User: A loop tryptophan stands out at this site on a bacterial DUF6876 domain-containing protein. How does the starting nanobody meet it?

Target: MQTTDINGNTELKTALAGFQGSEQYYRHWLRNIVYTEGVKYLADTAGAYWLIDIVASAQSVPQLKGESFQTWILDVYPDHHAKVYATDGNTTTLYSQEIPYTDFPLDSIKLFLADNVLLLPSEY

Nanobody binder: QLQLVESGGGLVQAGGSLRLSCTASGSTSIMGWFRQGPGKEREFVAYIIIRVGITYYADSVKGRFTISRDNAKNTLYLQMNSLKSEDTAVYYCAAHNYYSDEKEVWGKGTRVTVSS

This is the structural model for those sequences.
Amino acid sequence: MQTTDINGNTELKTALAGFQGSEQYYRHWLRNIVYTEGVKYLADTAGAYWLIDIVASAQSVPQLKGESFQTWILDVYPDHHAKVYATDGNTTTLYSQEIPYTDFPLDSIKLFLADNVLLLPSEY
Amino acid sequence: QLQLVESGGGLVQAGGSLRLSCTASGSTSIMGWFRQGPGKEREFVAYIIIRVGITYYADSVKGRFTISRDNAKNTLYLQMNSLKSEDTAVYYCAAHNYYSDEKEVWGKGTRVTVSS
């Protein structure tokens, strides 16, 4: 999928905002988190299961242990490198990971991890 | 069905090195290594997220183990350096493909024994 024009980005953002909650939850293969229908839609549509993988993998690092609520942000730059990072809901970064290249179609996305459930802000 | 075949285990003295291999018969989204020591539960060692090439390590192996992949051979490697007796375990390759209905797949394991 290639959605680099403004209209394509708007359509994806609008679809994501339509997820207001979730009836089904999908278990990550590491079995430490689950994710919502909205997050699954994002992963399928944007080819972004790797983002879920990063969130799940990072839960073992000391800086994130005991953080029952985390804000996860992916920023994608014009040269297609990206940074994914987590906060406790404040401005302090607890974890960050550089990504050398991604074809992720949006400039930025925010996810919440609440009590090991990864969800879109619109589903919170 | 996705199949994983490990090799490279053996007996090695503490401080030594081994390289494990795991060959996959099909496409994978994520591949990794887990291990199970005597009387312990299976624990995470390292994995690689194929699409972005990002790697993760358990704290107990950081700086000593390196995970890598040869895409042409569909083979995952674990280079294990500075081995300690507590690294003694059966090492399992695991993989998952998000675009398949199959459950995660595990190899049969390869034994690593670190002697003093």

Model: That tryptophan is target W29, touched by binder I30, F34 and H96, with each chain numbered sequentially. Binder I49 and Y98 rest against a target helix carrying Y49, W50 and D53. All structures and binding effects here are computed rather than measured, and may be mistaken.

User: What do the binder mutations I54->L, Y56->R and H96->R do?

Model: Together they rank lower than the start. Binder L54 adds contact with target I54, but R56 trades a hydrogen bond to target Y95 for others, and R96 lets go of target W29.

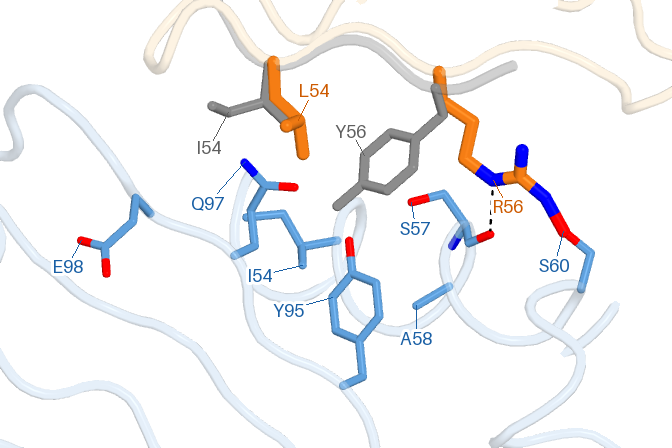
Binder Y56->R and I54->L near target S57, S60, Y95 and Q97, with old side chains gray, new ones orange and target residues blue. Each close-up shows one of several predicted models, with close polar atoms joined by dashes; the description keeps to bonds found in a majority of the models.

User: And Y56->L alone?

Model: It is predicted to weaken binding. Leucine still touches target S57 but cannot hydrogen-bond to Y95, suggesting that the tyrosine hydroxyl helps.

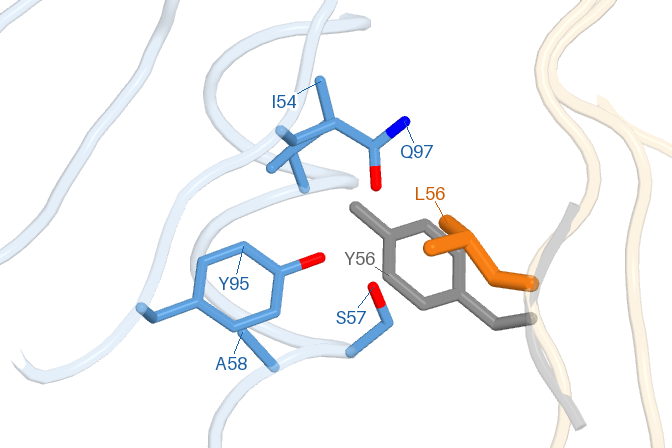
Binder Y56->L near target S57 and Y95.

User: What about Y47->W, H96->G and E104->D?

Model: This step ranks lower. Binder W47 spreads onto target H28 and W29, but G96 loses W29, and the shorter D104 gives up the salt bridge to target R31.

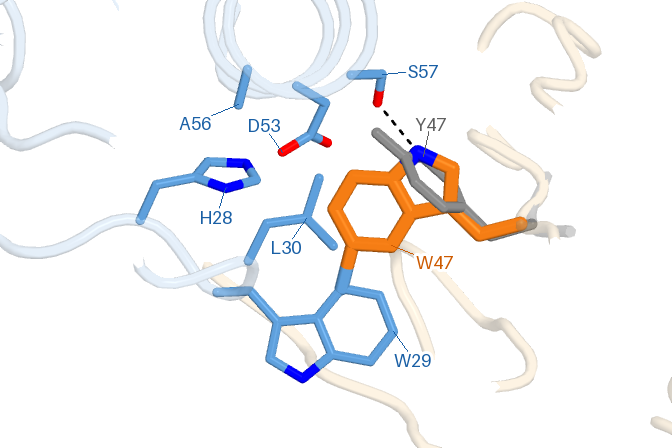
Binder Y47->W near target H28, W29, L30 and S57.

User: How do Y47->R, Y98->W and Y99->R fare?

Model: They are predicted to improve binding, making this the current lead. The broader ring of binder W98 lies against target H28, Y35 and Y49 while keeping a hydrogen bond to D53. Binder R47 loses some contact with target S57, and R99 leaves target Y49. Tryptophan is a plausible source of the gain, though it is not isolated here.

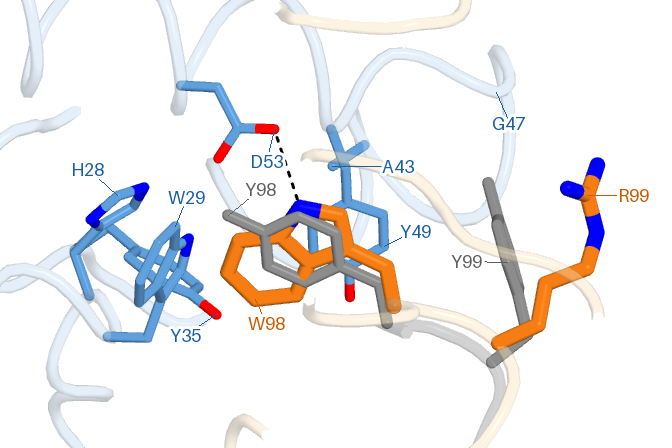
Binder Y98->W and Y99->R near target H28, Y35, Y49 and D53.

User: What happens with R99->Y?

Model: The reversal ranks higher and joins R47 and W98 in the current lead. Tyrosine regains target Y49, probably a better match for an aromatic ring than for a flexible charged chain. Binder E104 also gains a salt bridge to target R31.

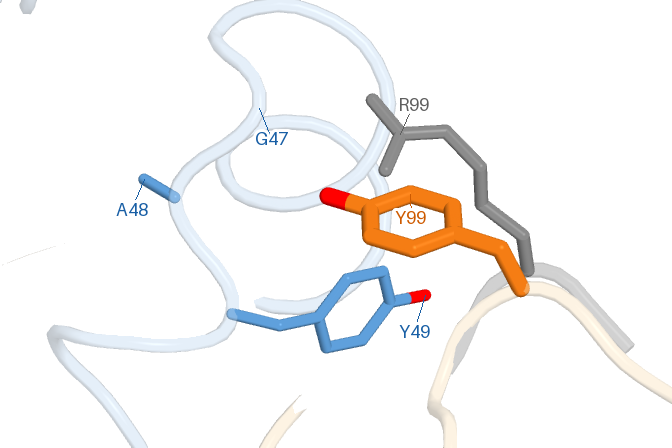
Binder R99->Y near target Y49.

User: And I49->N?

Model: By the model, this design is far less likely to bind. Isoleucine sits against target W50, D53 and I54, whereas the variant cannot be placed reliably. A polar amide probably suits that largely hydrophobic patch poorly.

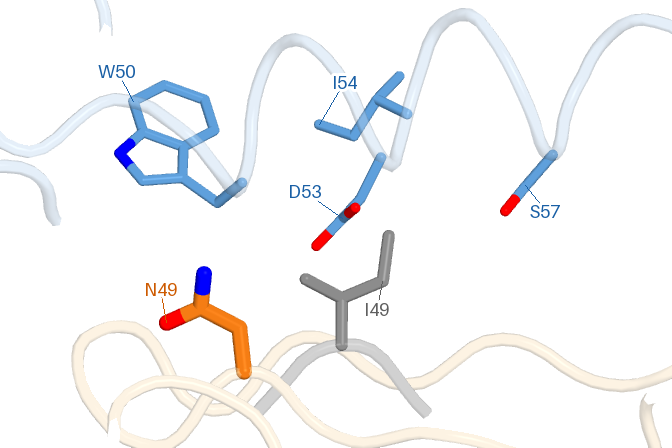
Binder I49->N near target W50, D53 and I54.

User: What of H96->Y, W98->F and E104->D?

Model: They rank far lower. All three original residues touch target W29, and no dependable arrangement emerges for their replacements. Phenylalanine cannot donate tryptophan's hydrogen bond to target D53, which may contribute.

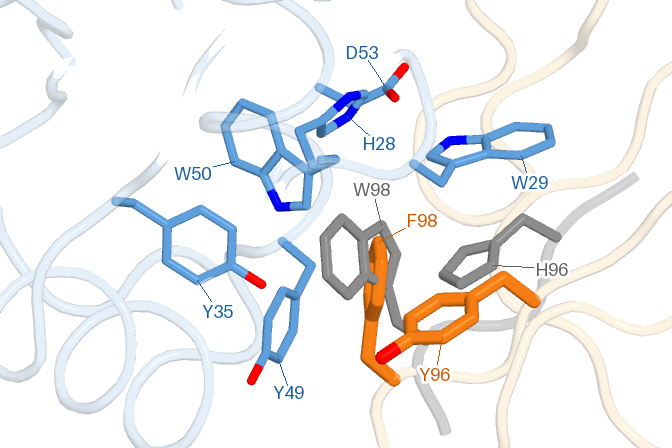
Binder W98->F and H96->Y near target W29, Y49 and D53.

User: And H96->F, W98->V and E104->W at those same positions?

Model: These are predicted to impair binding severely, and the new contacts are uncertain. Valine lacks the broad ring of binder W98, and W104 cannot form a salt bridge with target R31, but the effects cannot be separated.

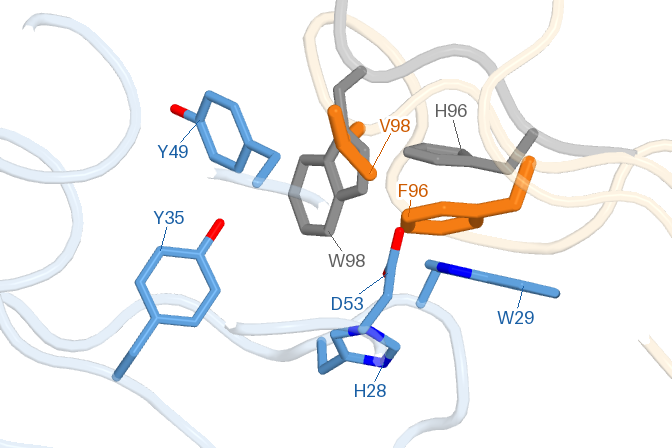
Binder W98->V and H96->F, laid onto the earlier design's pose, near target W29, Y35 and D53.

User: How about I30->Y, R47->Y and W98->Y?

Model: The combination ranks lower. Binder Y98 keeps a hydrogen bond to target D53 but loses H28 and Y35, while binder Y30 loses target D53. New hydrogen bonds from binder Y47 apparently do not compensate.

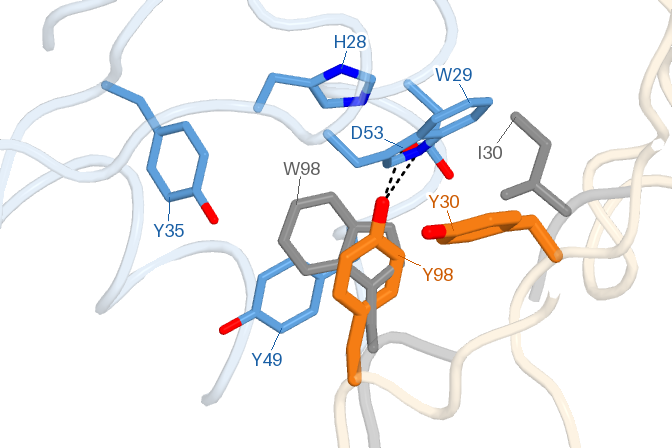
Binder W98->Y and I30->Y near target H28, W29, Y35 and D53.

User: What does R47->Y do by itself?

Model: It is predicted to weaken binding. Tyrosine keeps target L30 and adds S57, so the contacts do not explain the drop.

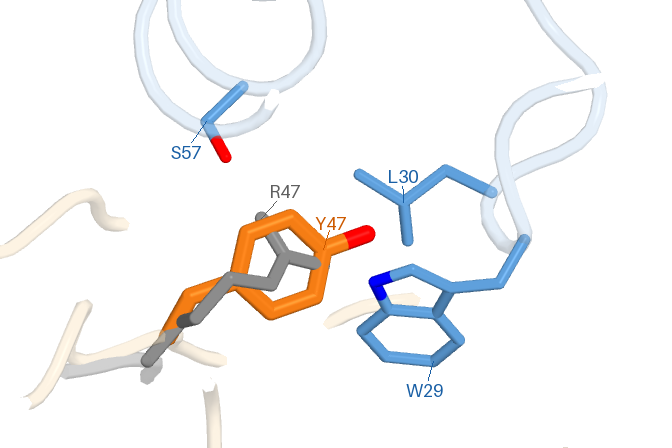
Binder R47->Y near target L30 and S57.

User: Suppose I30->Y, R47->Y and H96->Y come together?

Model: That design ranks far lower. Binder Y47 exchanges target L30 for S57, Y96 stays on target W29, and Y30 adds a hydrogen bond to target S57. Little is visibly lost, though tyrosine may be too bulky at position 30.

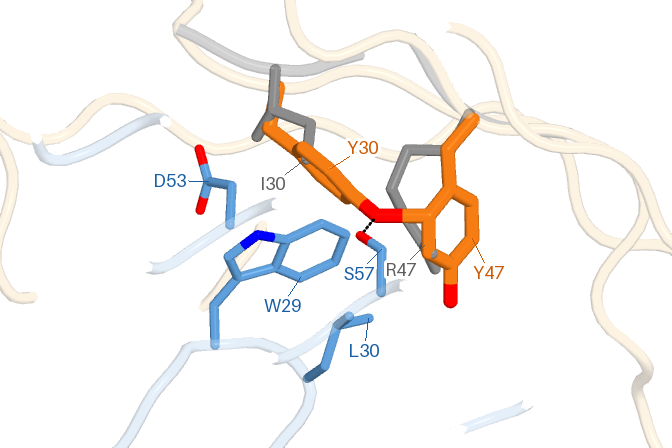
Binder I30->Y and R47->Y near target W29, L30, D53 and S57.

User: And R47->K?

Model: Lysine makes binding less likely, by the model. It hydrogen-bonds to target S57 but leaves L30, and binder I30 and E104 lose target D53 and R31, respectively. Positive charge alone seems unable to replace arginine.

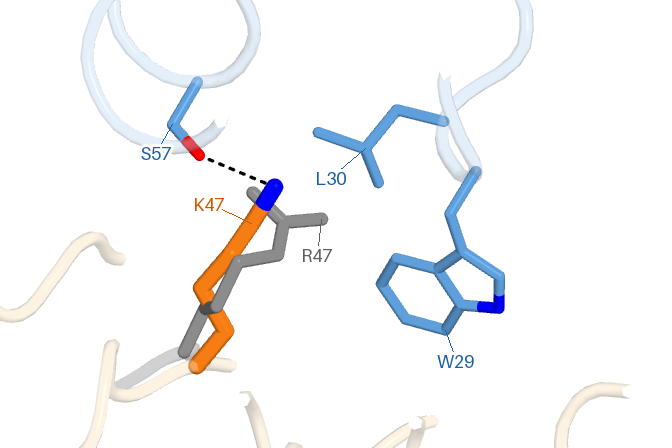
Binder R47->K near target L30 and S57.

User: What comes of R47->Y, R51->A and H96->Y?

Model: This step is predicted to strengthen binding, and all three mutations enter the current lead. Binder Y47 and Y96 both touch target W29, and Y47 hydrogen-bonds to target S57. Binder A51 keeps target W50 but gives up arginine's hydrogen bond to the target G47 backbone and its salt bridge to target D103. Binder E104 loses its contacts too. Since R47->Y alone ranks lower, the gain presumably involves A51, Y96 or the combination.

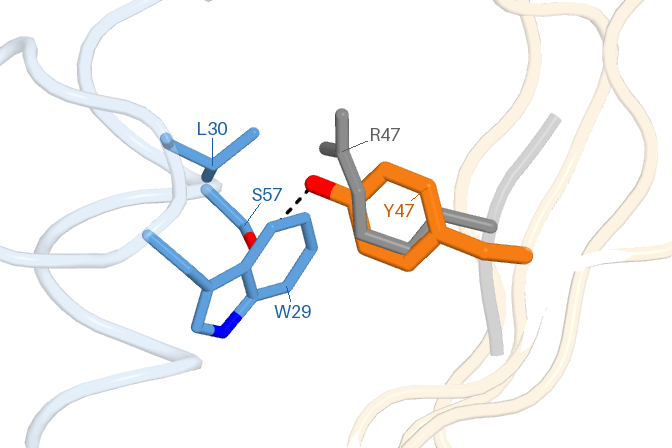
Binder R47->Y near target W29, L30 and S57.

User: What about S100->A?

Model: It ranks about the same, so the current lead keeps serine. Neither side chain makes lasting contact with the target.

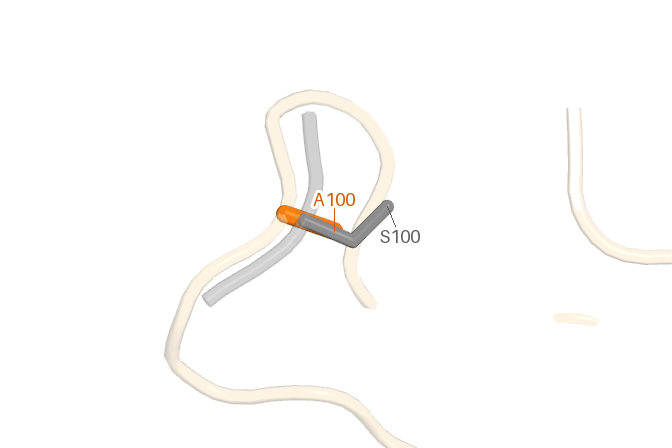
Binder S100->A, with no target residue close enough to draw.

User: And I49->R, A51->Y and W98->F?

Model: Predicted binding weakens sharply, with no trustworthy placement. Arginine brings charge to where isoleucine meets target W50 and I54, tyrosine adds bulk beside W50, and phenylalanine cannot hydrogen-bond to target D53. Any of these could matter.

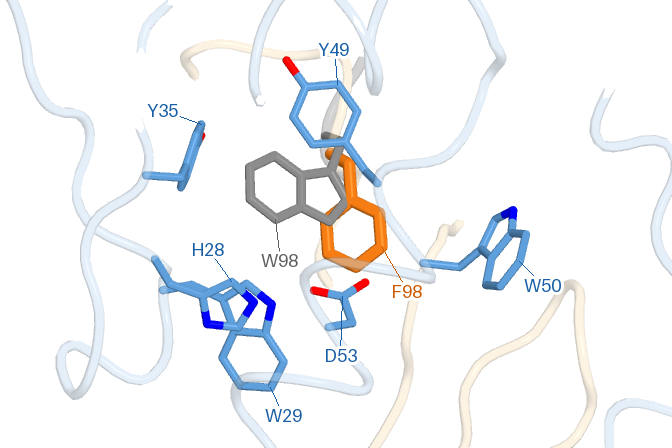
Binder W98->F, laid onto the earlier design's pose, near target Y35, Y49 and D53.

User: How does I30->S fare?

Model: It ranks far lower. Serine replaces packing against target W29 and D53 with a hydrogen bond to W29, and binder W98 loses target H28 and W29. Isoleucine's nonpolar bulk may support the neighbouring contacts.

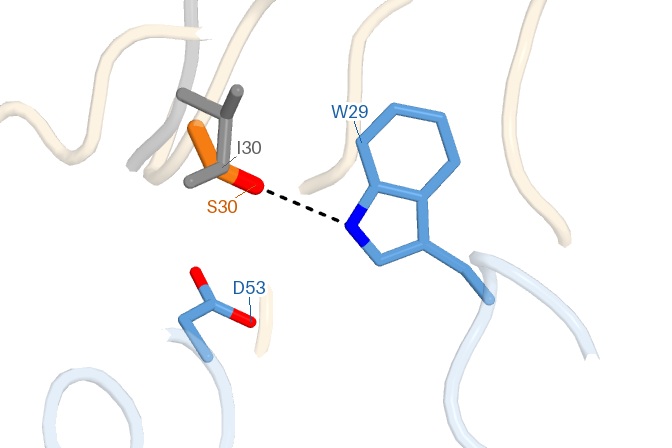
Binder I30->S near target W29 and D53.

User: What do Y56->R, Y96->R and Y99->N do?

Model: They leave the design much less likely to bind, by the model. The tyrosines rest on target S57, W29 and Y49, respectively, and the variant finds no convincing fit, perhaps because so much aromatic surface disappears.

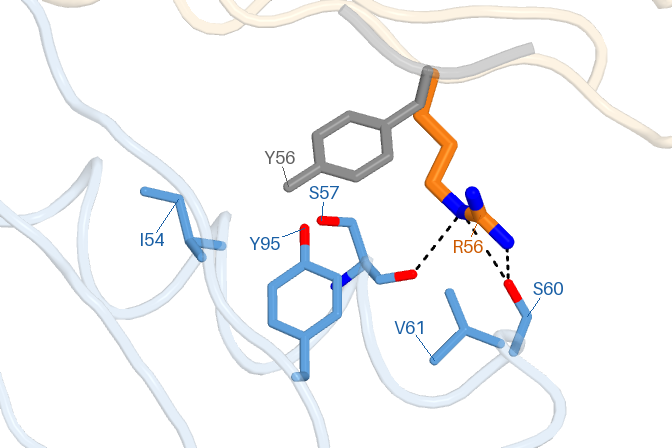
Binder Y56->R near target S57 and Y95.

User: And Y47->I, Y56->E and W98->K?

Model: These rank far lower. The binder shifts: its E56 hydrogen-bonds to target Y95, but I47 loses the bond to target S57, and K98 holds none of tryptophan's contacts. Binder A51 and Y99 also come away from the target helix.

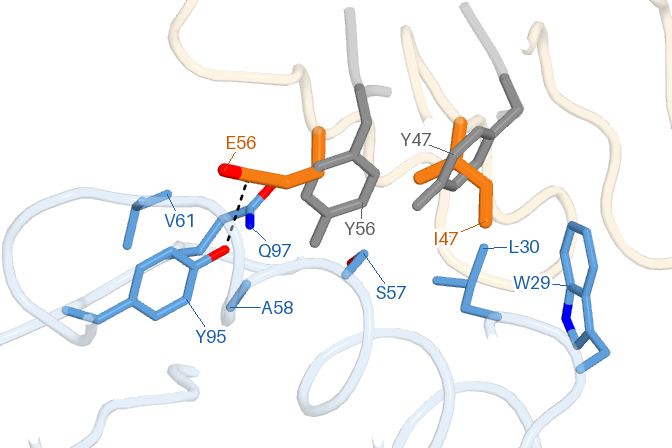
Binder Y56->E and Y47->I near target W29, S57 and Y95.

User: What about Y47->M, A51->D and Y96->L?

Model: They are predicted to impair binding. Target W29 and W50 stay in contact, but binder M47 lacks the hydrogen bond to target S57, and binder W98 loses target Y35. Those losses may outweigh the added packing on target L30.

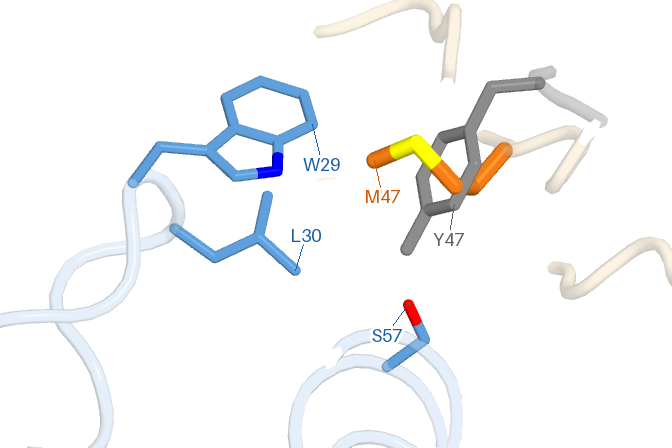
Binder Y47->M near target W29, L30 and S57.

User: Which design ranks highest overall?

Model: The current lead, which carries R51->A, H96->Y and Y98->W, with positions 47 and 99 back at tyrosine. It ranks far higher than the start, and its interface is predicted with confidence.

Final design: QLQLVESGGGLVQAGGSLRLSCTASGSTSIMGWFRQGPGKEREFVAYIIIAVGITYYADSVKGRFTISRDNAKNTLYLQMNSLKSEDTAVYYCAAYNWYSDEKEVWGKGTRVTVSS

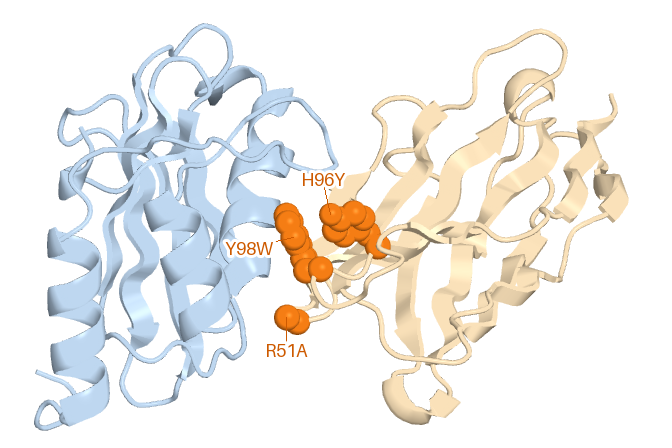
The whole final complex, with the target pale blue, the binder pale orange and side chains that differ from the start as orange spheres.

User: So what does this target want from a binder?

Model: The predictions favor hydrophobic and aromatic cover for target W29 and the neighbouring helix. Single mutations support binder I30 against target W29 and D53, binder I49 against target W50 and I54, and binder Y56 and Y99 against target S57 and Y49, respectively.

Combined mutations suggest tryptophan at binder position 98, offering both a broad ring and a hydrogen bond to target D53. Position 47 depends on context: arginine is favored alongside binder R51 and H96, yet the top design has tyrosine with a small A51 and an aromatic Y96.

The predictions disfavor small polar residues at binder positions 30 and 49. Every design that puts tyrosine at 30, removes the ring at 96 or replaces W98 also ranks lower, though always with other mutations present.